Student: An aspartate stands out on an otherwise largely hydrophobic helical face of our target, an HTH araC/xylS-type domain-containing protein from Parabacteroides.

The target sequence: MQTFTGENFNGYINRLRLDYSLVLLKDFKHYTIEAVAIDSGFGNVRTYQRIFRDKYGMTPMEYRKTQG

The starting antibody Fv: VH: QVQLQQSGPGLVKPSQTLSLTCGISGDSVTTSGVSWNWLRQSPSRGLEWLGRTFYLTRWYNDYAVSMKSRITINPDTSRNQFSLQLNSVTPEDTAVYYCARSLPRPGSPFSVRFDVWGRGTLVTVSS VL: QSVLTQPPSASGTPGQRVTISCSGSSSIIGRNDVNWYQQVPGKPPKLLIYYNDERPSGVSDRFSGSKSGTSASLAISGLQSEDEADYYCEALDSSVFGYVFGGGTKLTVL

The predicted pose of the binder on its target:
């Protein structure tokens, strides 16, 4: 199963979910990390935090702090 | 009020490239998560989604499988517009072409609704 | 043939309730939200119902939507002459990622 970019569909979906979460972390700083996870389309906060850390090398909360 | 203004030629010869432009007022082509789509409508094929471009920390493109070898959709941030190029057209590409904005559902980023449409541009592909 | 099936026509008299069906497969309507569009001749489609049953601001509460299994339905109550138009359902096809539309239903107000 391939996407328009040549990656499998799950990989594309998760990349899109992660990018959406970056917008929420930056622009909706009052959201809890759990709310960010759910609104980005992840099934739960534990899965979101693991995938986020695997991709960016830090937690979503740490990332939020770098955005001022 | 968000409005979409389409422009481009209404007649294209077979084997050439169909090019259309959609200008945006009341929104920005770079608004995070908002998608900018091209669709078309013909008697033989009905309404068809062709593809989209959108910005979400980076630019994304998605194209209908039937179109992906021939289609390009590009944003132009300096002019606040986006374009359609469809290569190697045939008479089967004759249709009214629409640009449209779509908005995602939180929690389901591929669930969208096409909430603002351009007026449409009839493009005829003929010798 | 559209992958979303709608009756080609429907009719009613003013004041009546009319329903328009849209059926598809599990990978389309079964998994994904259904949107509905109204198209008056010579104009682009206009969003009428989204995410199965939600109405945009400015759309009359005479219009309602529902989804069950692989079928969706648009209902128009208190039918009026200006409701005469083409109606299209639309949904994501998650098997190939693309948005698909029904073939349309021409509604006539008698």
């Amino acid at each position: 199963m391939q996407t328009f970019t040549g990656e499998n569909f799950n990989g594309y979906i998760n990349r899109l979910r992660l990018d959406y979460s970056l917008v929420l972390l930056k622009d909706f700083k009052h959201y809890t990390i759990e709310a960010v996870a759910i609104d980005s389309g992840f099934g739960n906060v534990r899965t979101y935090q693991r995938i986020f850390r695997d991709k960016y090398g830090m937690t979503p909360m740490e990332y939020r702090k770098t955005q001022g | 009020q968000v409005q979409l203004q389409q422009s481009g030629p209404g007649l294209v010869k077979p084997s050439q490239t169909l090019s259309l432009t959609c200008g945006i007022s009341g929104d920005s082509v770079t608004t995070s998560g908002v998608s900018w789509n091209w669709l078309r409508q013909s008697p033989s094929r009905g309404l068809e989604w062709l593809g989209r471009t959108f910005y979400l920390t980076r630019w994304y493109n998605d194209y209908a499988v039937s179109m992906k070898s021939r289609i390009t959709i590009n944003p132009d941030t300096s002019r606040n517009q986006f374009s359609l190029q469809l290569n190697s057209v045939t008479p089967e590409d004759t249709a009214v072409y629409y640009c449209a904005r779509s908005l995602p559902r939180p929690g389901s980023p591929f669930s969208v609704r096409f909430d603002v449409w351009g007026r449409g541009t009839l493009v005829t592909v003929s010798s | 043939q559209s992958v979303l099936t709608q009756p080609p026509s429907a009719s009613g008299t003013p004041g009546q309730r009319v329903t328009i069906s849209c059926s598809g497969s599990s990978s389309i309507i079964g998994r994904n939200d259904v949107n509905w569009y109204q198209q008056v001749p010579g104009k682009p489609p206009k969003l009428l119902i989204y995410y199965n049953d939600e109405r945009p601001s400015g759309v009359s509460d005479r219009f309602s939507g529902s989804k069950s299994g692989t079928s969706a339905s648009l209902a128009i109550s208190g039918l009026q002459s200006e409701d005469e138009a083409d109606y299209y359902c639309e949904a994501l096809d998650s098997s190939v990622f693309g948005y698909v539309f029904g073939g349309g239903t021409k509604l006539t107000v008698l």

How do they meet?

Tutor: Every structure and outcome here is predicted, not measured. H: and L: mark the antibody's heavy and light chains, target residues have no prefix, and numbering runs sequentially along each chain.

Your aspartate is Asp19, which hydrogen-bonds to H:Thr57 and H:Tyr60. Nearby, H:Phe54, H:Leu56 and H:Phe110 gather around Leu16, while L:Phe97 rests against Phe4 and Phe9. This design is our first incumbent, the one to beat.

Student: What happens with H:Y60F in CDR-H2 and H:P106R in CDR-H3?

Tutor: That variant is predicted to bind far worse. H:Tyr60 lies against Tyr12 and Leu16, and phenylalanine lacks its hydroxyl for bonding to Asp19. H:Pro106 only grazes Tyr20 and Asp39. The missing hydroxyl is a plausible cause, but the variant cannot be placed reliably, and either mutation could contribute.

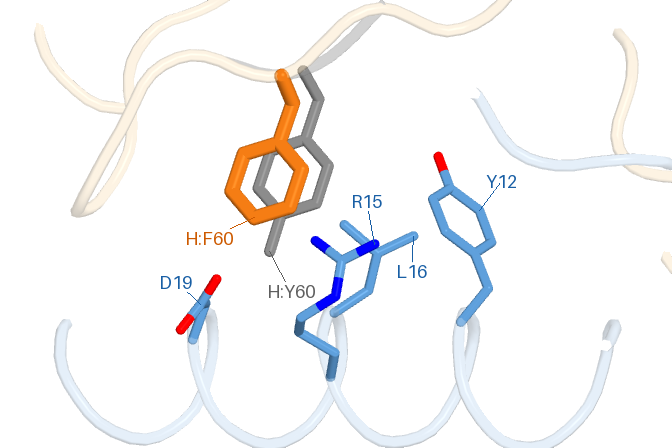
H:Y60F is shown near Tyr12, Leu16 and Asp19, with the old side chain gray, the new one orange and target residues blue. In every panel, a dashed line is a polar contact in that particular model; a bond that most other predictions lack is treated as absent in the text.

Student: And H:P109R with H:F110M, both in CDR-H3?

Tutor: It ranks far lower, with no dependable binding geometry. In the incumbent, H:Pro109 brushes Ser40, and H:Phe110 covers Tyr12, Ile13 and Leu16. Flexible methionine may fill that hydrophobic patch poorly, and losing proline may loosen the loop.

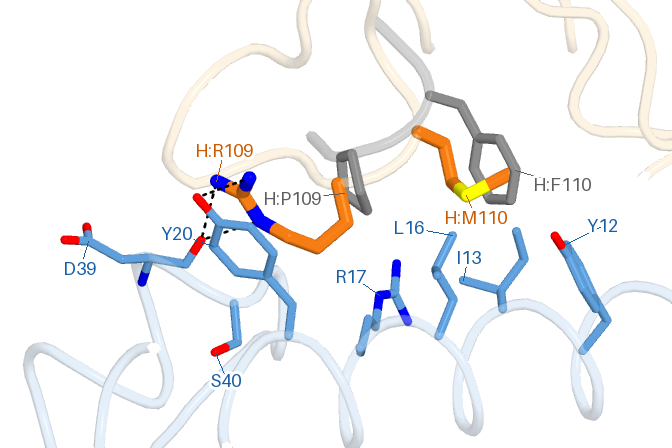
H:P109R and H:F110M appear with Tyr12, Ile13, Leu16 and Ser40.

Student: What about H:R58K in CDR-H2 with L:F97W in CDR-L3?

Tutor: Predicted binding is about the same. H:Arg58 lies against the similarly charged Arg15, whereas lysine just skims Asp19. The tryptophan keeps Phe9 but trades Phe4 for Tyr12 and Ile13. Neither mutation is kept.

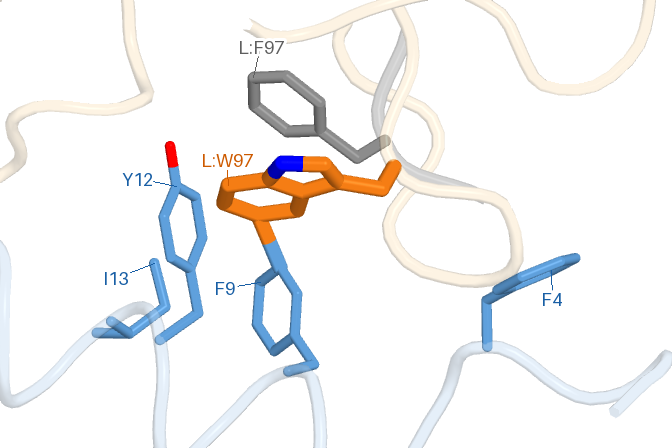
L:F97W is drawn among Phe4, Phe9, Tyr12 and Ile13.

Student: How do H:P106Q and H:G107L fare in CDR-H3?

Tutor: They rank far lower. H:Pro106 makes little contact, but H:Gly107 forms a backbone-to-backbone hydrogen bond with Asp39. Glycine allows bends that other residues resist, so leucine may strain the loop, though the modelled complex is too uncertain to show this.

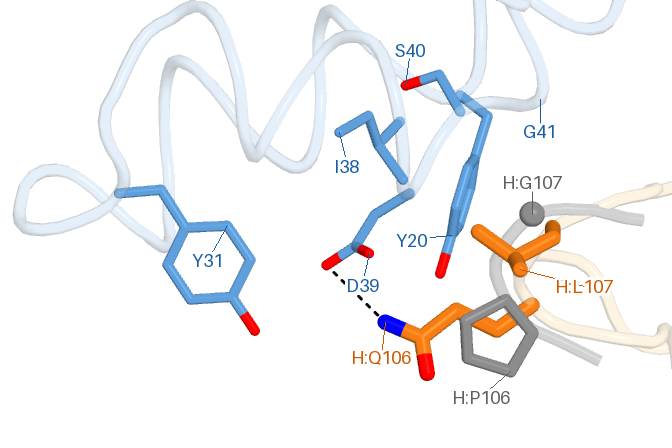
H:P106Q and H:G107L are shown near Tyr20, Ile38 and Asp39.

Student: And H:T57L in CDR-H2 with L:F97L?

Tutor: This variant ranks roughly level, so the incumbent stays. H:Leu57 gives up threonine's hydrogen bond to Asp19, but still touches Asp19 and Leu22 and reaches Val23, which H:Ser32 lets go. L:Leu97 retains Phe9 without Phe4. The new hydrophobic contact may offset the losses.

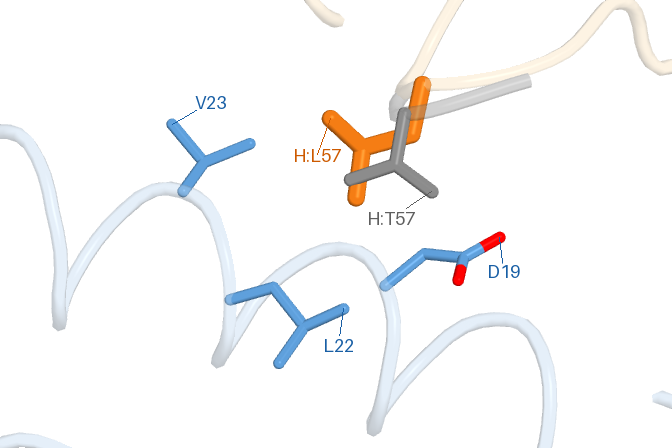
H:T57L appears beside Asp19, Leu22 and Val23.

Student: What comes of H:R58Q with H:G107D?

Tutor: It is predicted to bind worse, and its position on the target is unclear. Glutamine removes a positive charge near Arg15, but aspartate puts a negative one where glycine bonds to Asp39. Repulsion or loop strain there could explain the drop.

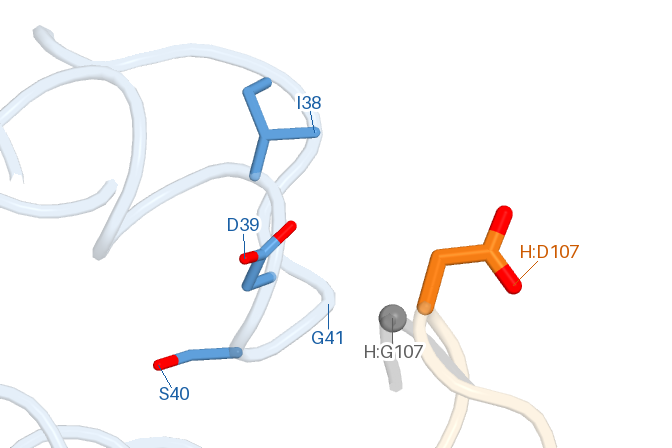
H:G107D is drawn with Ile38, Asp39, Ser40 and Gly41.

Student: And H:R58S with H:G107L?

Tutor: That also ranks lower, again without a trustworthy placement. Serine shortens the side chain facing Arg15, but the recurring feature is the loss of glycine beside Asp39, which makes that the likelier cause.

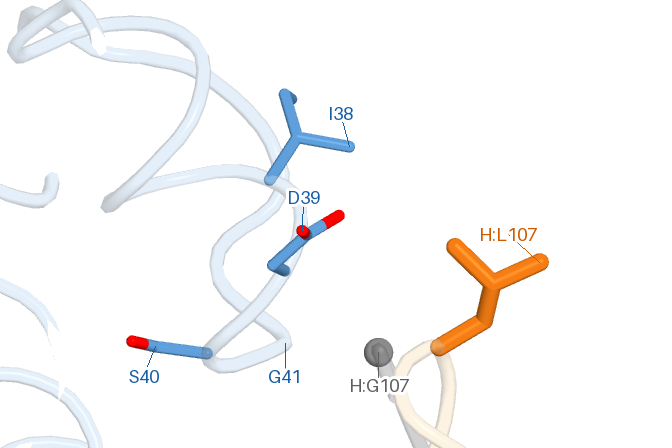
H:G107L is shown near Ile38 and Asp39, with the variant laid onto the earlier design's pose.

Student: What do H:Y60L and H:G107A do?

Tutor: The pair is predicted to bind far worse. Leucine offers neither tyrosine's ring against Tyr12 and Leu16 nor its hydroxyl for Asp19, and even alanine may disturb the loop at Asp39. No reliable complex emerges, and the two effects cannot be separated.

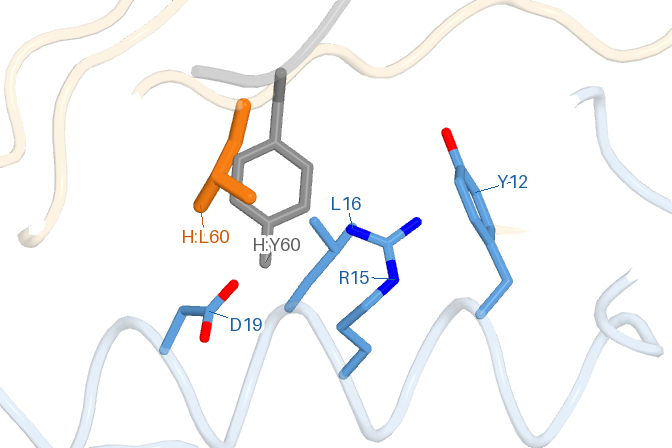
H:Y60L appears with Tyr12, Arg15, Leu16 and Asp19.

Student: How about H:L56F with H:T57M, both in CDR-H2?

Tutor: It ranks far lower, leaving the starting design as incumbent. H:Leu56 nestles among Leu16, Asp19, Tyr20 and Val23, where a rigid ring may not fit, and methinine's replacement of threonine removes a hydroxyl bonded to Asp19. The new contacts are too uncertain to describe.

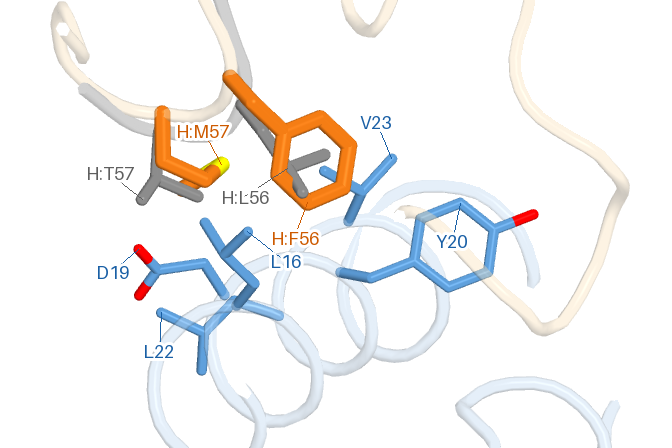
H:L56F and H:T57M are drawn with Leu16, Asp19, Tyr20, Leu22 and Val23.

Student: And H:P106K with L:L92F in CDR-L3?

Tutor: This variant is predicted to bind better and becomes the incumbent. Where proline only grazes Asp39, lysine settles against it, plausibly helped by their opposite charges. Neither L:Leu92 nor L:Phe92 holds a steady target contact here, though L:Phe97 gains one with Tyr12. The lysine is easier to explain, but the gain belongs to the pair.

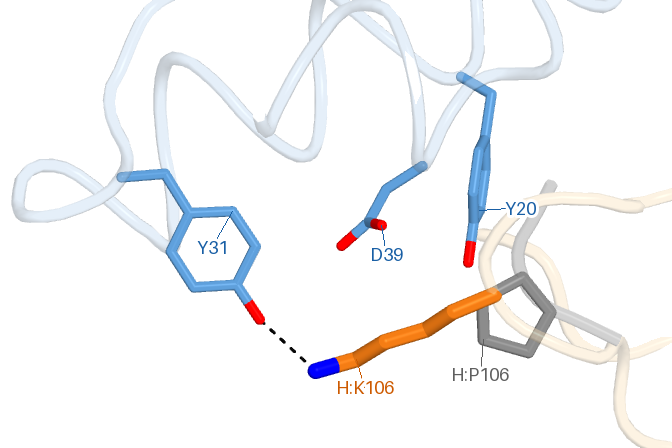
H:P106K is shown near Tyr20, Tyr31 and Asp39.

Student: From there, what about H:K106S with L:S95A in CDR-L3?

Tutor: It ranks lower, so the lysine stays. Short, neutral serine hardly reaches Asp39, and L:95 has no stable target contact either way. Although H:Tyr60 gains packing against Asp19, the result suggests that lysine's reach or charge matters.

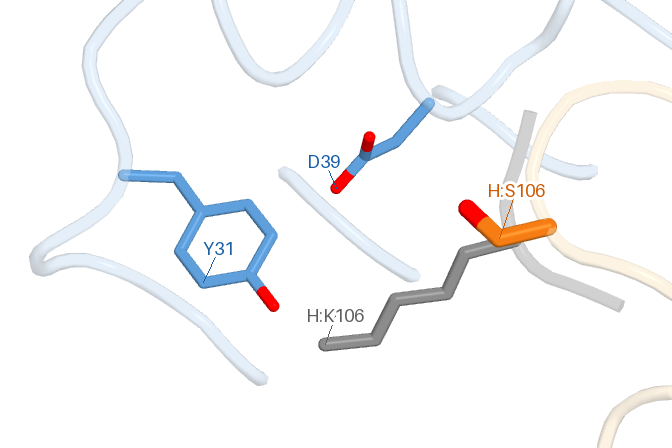
H:K106S appears with Tyr31 and Asp39.

Student: What follows from H:L56S with H:F110Y?

Tutor: Predicted binding is far worse, with no convincing arrangement of the complex. In this incumbent, H:Leu56 leans on Asp19 and Tyr20, and H:Phe110 on Ile13 and Leu16. Serine removes hydrophobic bulk, while tyrosine may bury an unpartnered hydroxyl. Either could be costly.

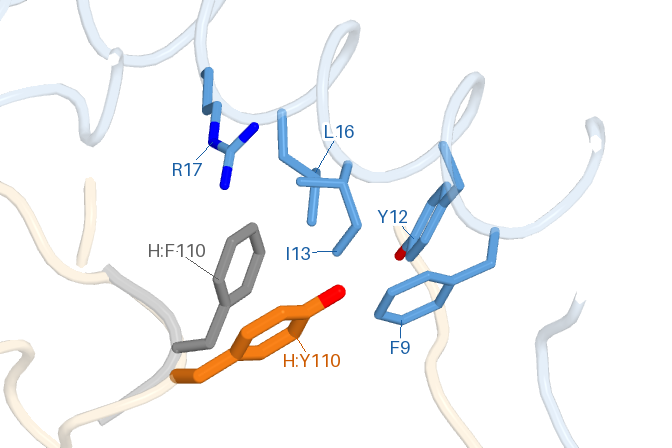
H:F110Y is shown near Ile13 and Leu16, with the variant laid onto the earlier design's pose.

Student: And H:R58Y with L:S95N?

Tutor: The ranking is essentially unchanged, and neither is kept. H:Arg58 now has a salt bridge to Asp19 but still sits by the positive Arg15. Tyrosine exchanges both for a hydrogen bond to Arg15, while L:Asn95 finds no steady partner. H:Thr57 and H:Tyr60 gain contacts with Asp19, and H:Lys68 with Phe4, so added contacts need not lift a design.

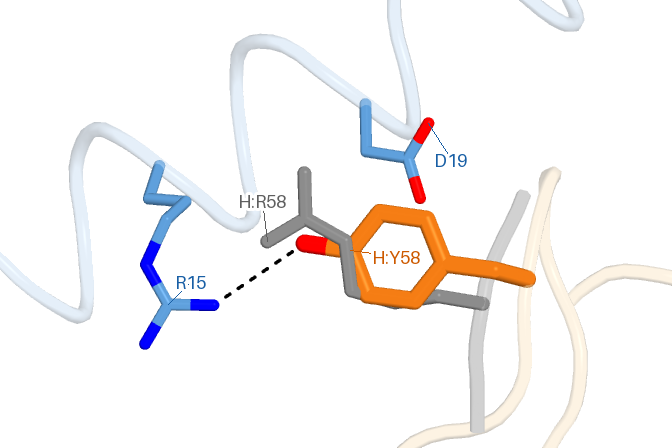
H:R58Y is drawn with Arg15 and Asp19.

Student: How does H:G107L fare alongside H:F110L?

Tutor: It is predicted to bind worse. H:Leu107 touches Ile38 and Asp39 but loses glycine's backbone hydrogen bond. H:Leu110 keeps Ile13 and swaps Leu16 for Phe9, while H:Ser32 leaves Val23. The new packing apparently fails to repay those losses.

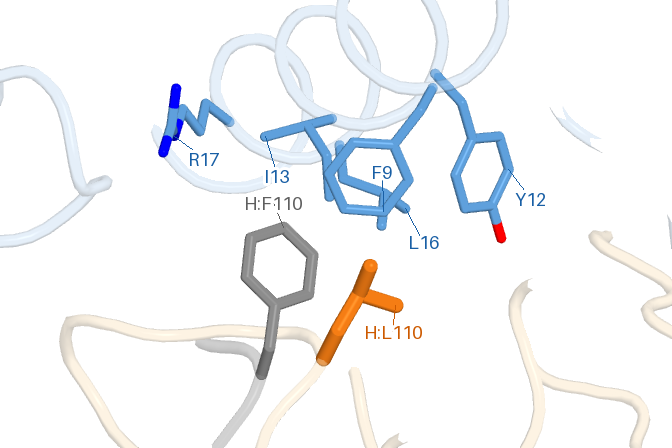
H:F110L appears among Phe9, Tyr12, Ile13 and Leu16.

Student: What about L:S94T with L:G98A, both in CDR-L3?

Tutor: They rank higher, and both pass into the new incumbent. Serine only brushes Phe9, whereas threonine, with its extra methyl, rests against it. L:Ala98, like the glycine, makes no lasting target contact but might stiffen the loop. Elsewhere, H:Pro109 gains Ile13, H:Ser32 loses Val23, and H:Arg58 loses its salt bridge to Asp19. Better cover of Phe9 may help, though neither mutation is tested alone.

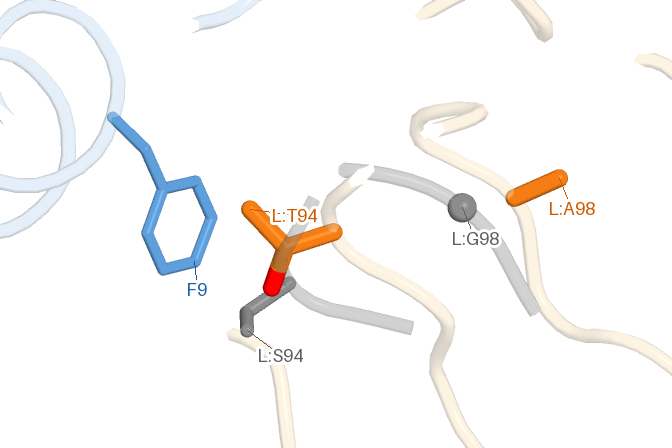
L:S94T and L:G98A are shown with Phe9, with the old binder laid onto the new pose.

Student: And H:R58E with H:N61H, both in CDR-H2?

Tutor: This variant is predicted to bind better and takes over as incumbent. Glutamate removes the like-charge pairing with Arg15 but creates another with Asp19. Histidine keeps asparagine's faint touch on Tyr12 and also skims Gln2. H:Thr57 gains a backbone hydrogen bond to Asp19, while H:Pro109 loses Ile13. These contacts do not clearly explain the improvement.

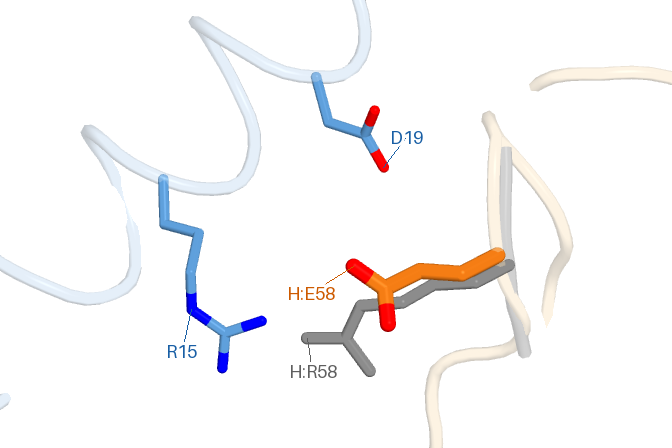
H:R58E is drawn with Arg15 and Asp19.

Student: Which design is best overall?

Tutor: That one, carrying H:R58E, H:N61H, H:P106K, L:L92F, L:S94T and L:G98A. It ranks far higher than the start, with moderate confidence in its predicted interface.

Its sequence: VH: QVQLQQSGPGLVKPSQTLSLTCGISGDSVTTSGVSWNWLRQSPSRGLEWLGRTFYLTEWYHDYAVSMKSRITINPDTSRNQFSLQLNSVTPEDTAVYYCARSLPRKGSPFSVRFDVWGRGTLVTVSS VL: QSVLTQPPSASGTPGQRVTISCSGSSSIIGRNDVNWYQQVPGKPPKLLIYYNDERPSGVSDRFSGSKSGTSASLAISGLQSEDEADYYCEAFDTSVFAYVFGGGTKLTVL

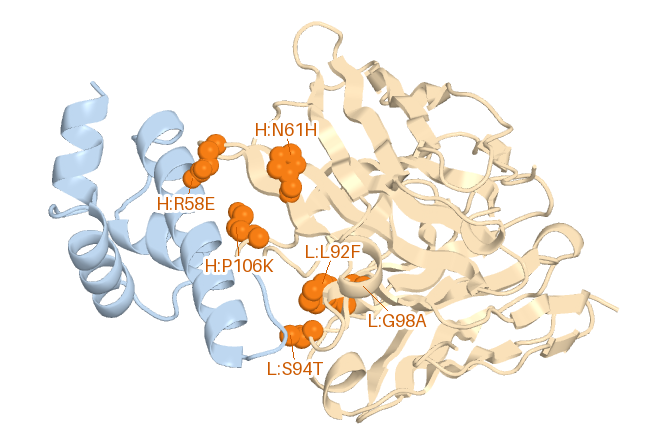
The whole final complex shows the target in pale blue and the binder in pale orange, with side chains that differ from the start as orange spheres.

Student: So what does this target want from a binder?

Tutor: The predictions favor hydrophobic cover over Phe9, Tyr12, Ile13 and Leu16. H:Phe110 spans that patch, H:Phe54 and H:Pro109 meet Leu16, and L:Phe92, L:Thr94 and L:Phe97 surround Phe9. Further along, H:Leu56 fits against Asp19 and Tyr20.

They also favor polar partners around it. H:Tyr60 and H:Thr57 hydrogen-bond to Asp19, and framework H:Asp62 to Gln2 and Tyr12. At Asp39, the long, positive H:Lys106 forms a salt bridge in the final model, and H:Gly107 supplies the backbone bond.

H:57, H:58 and L:97 tolerate some variety. Since mutations come in pairs, individual blame is uncertain, but the predictions argue against adding a side chain at H:Gly107, shortening H:Lys106, or changing the size or polarity of H:Leu56, H:Tyr60 and H:Phe110.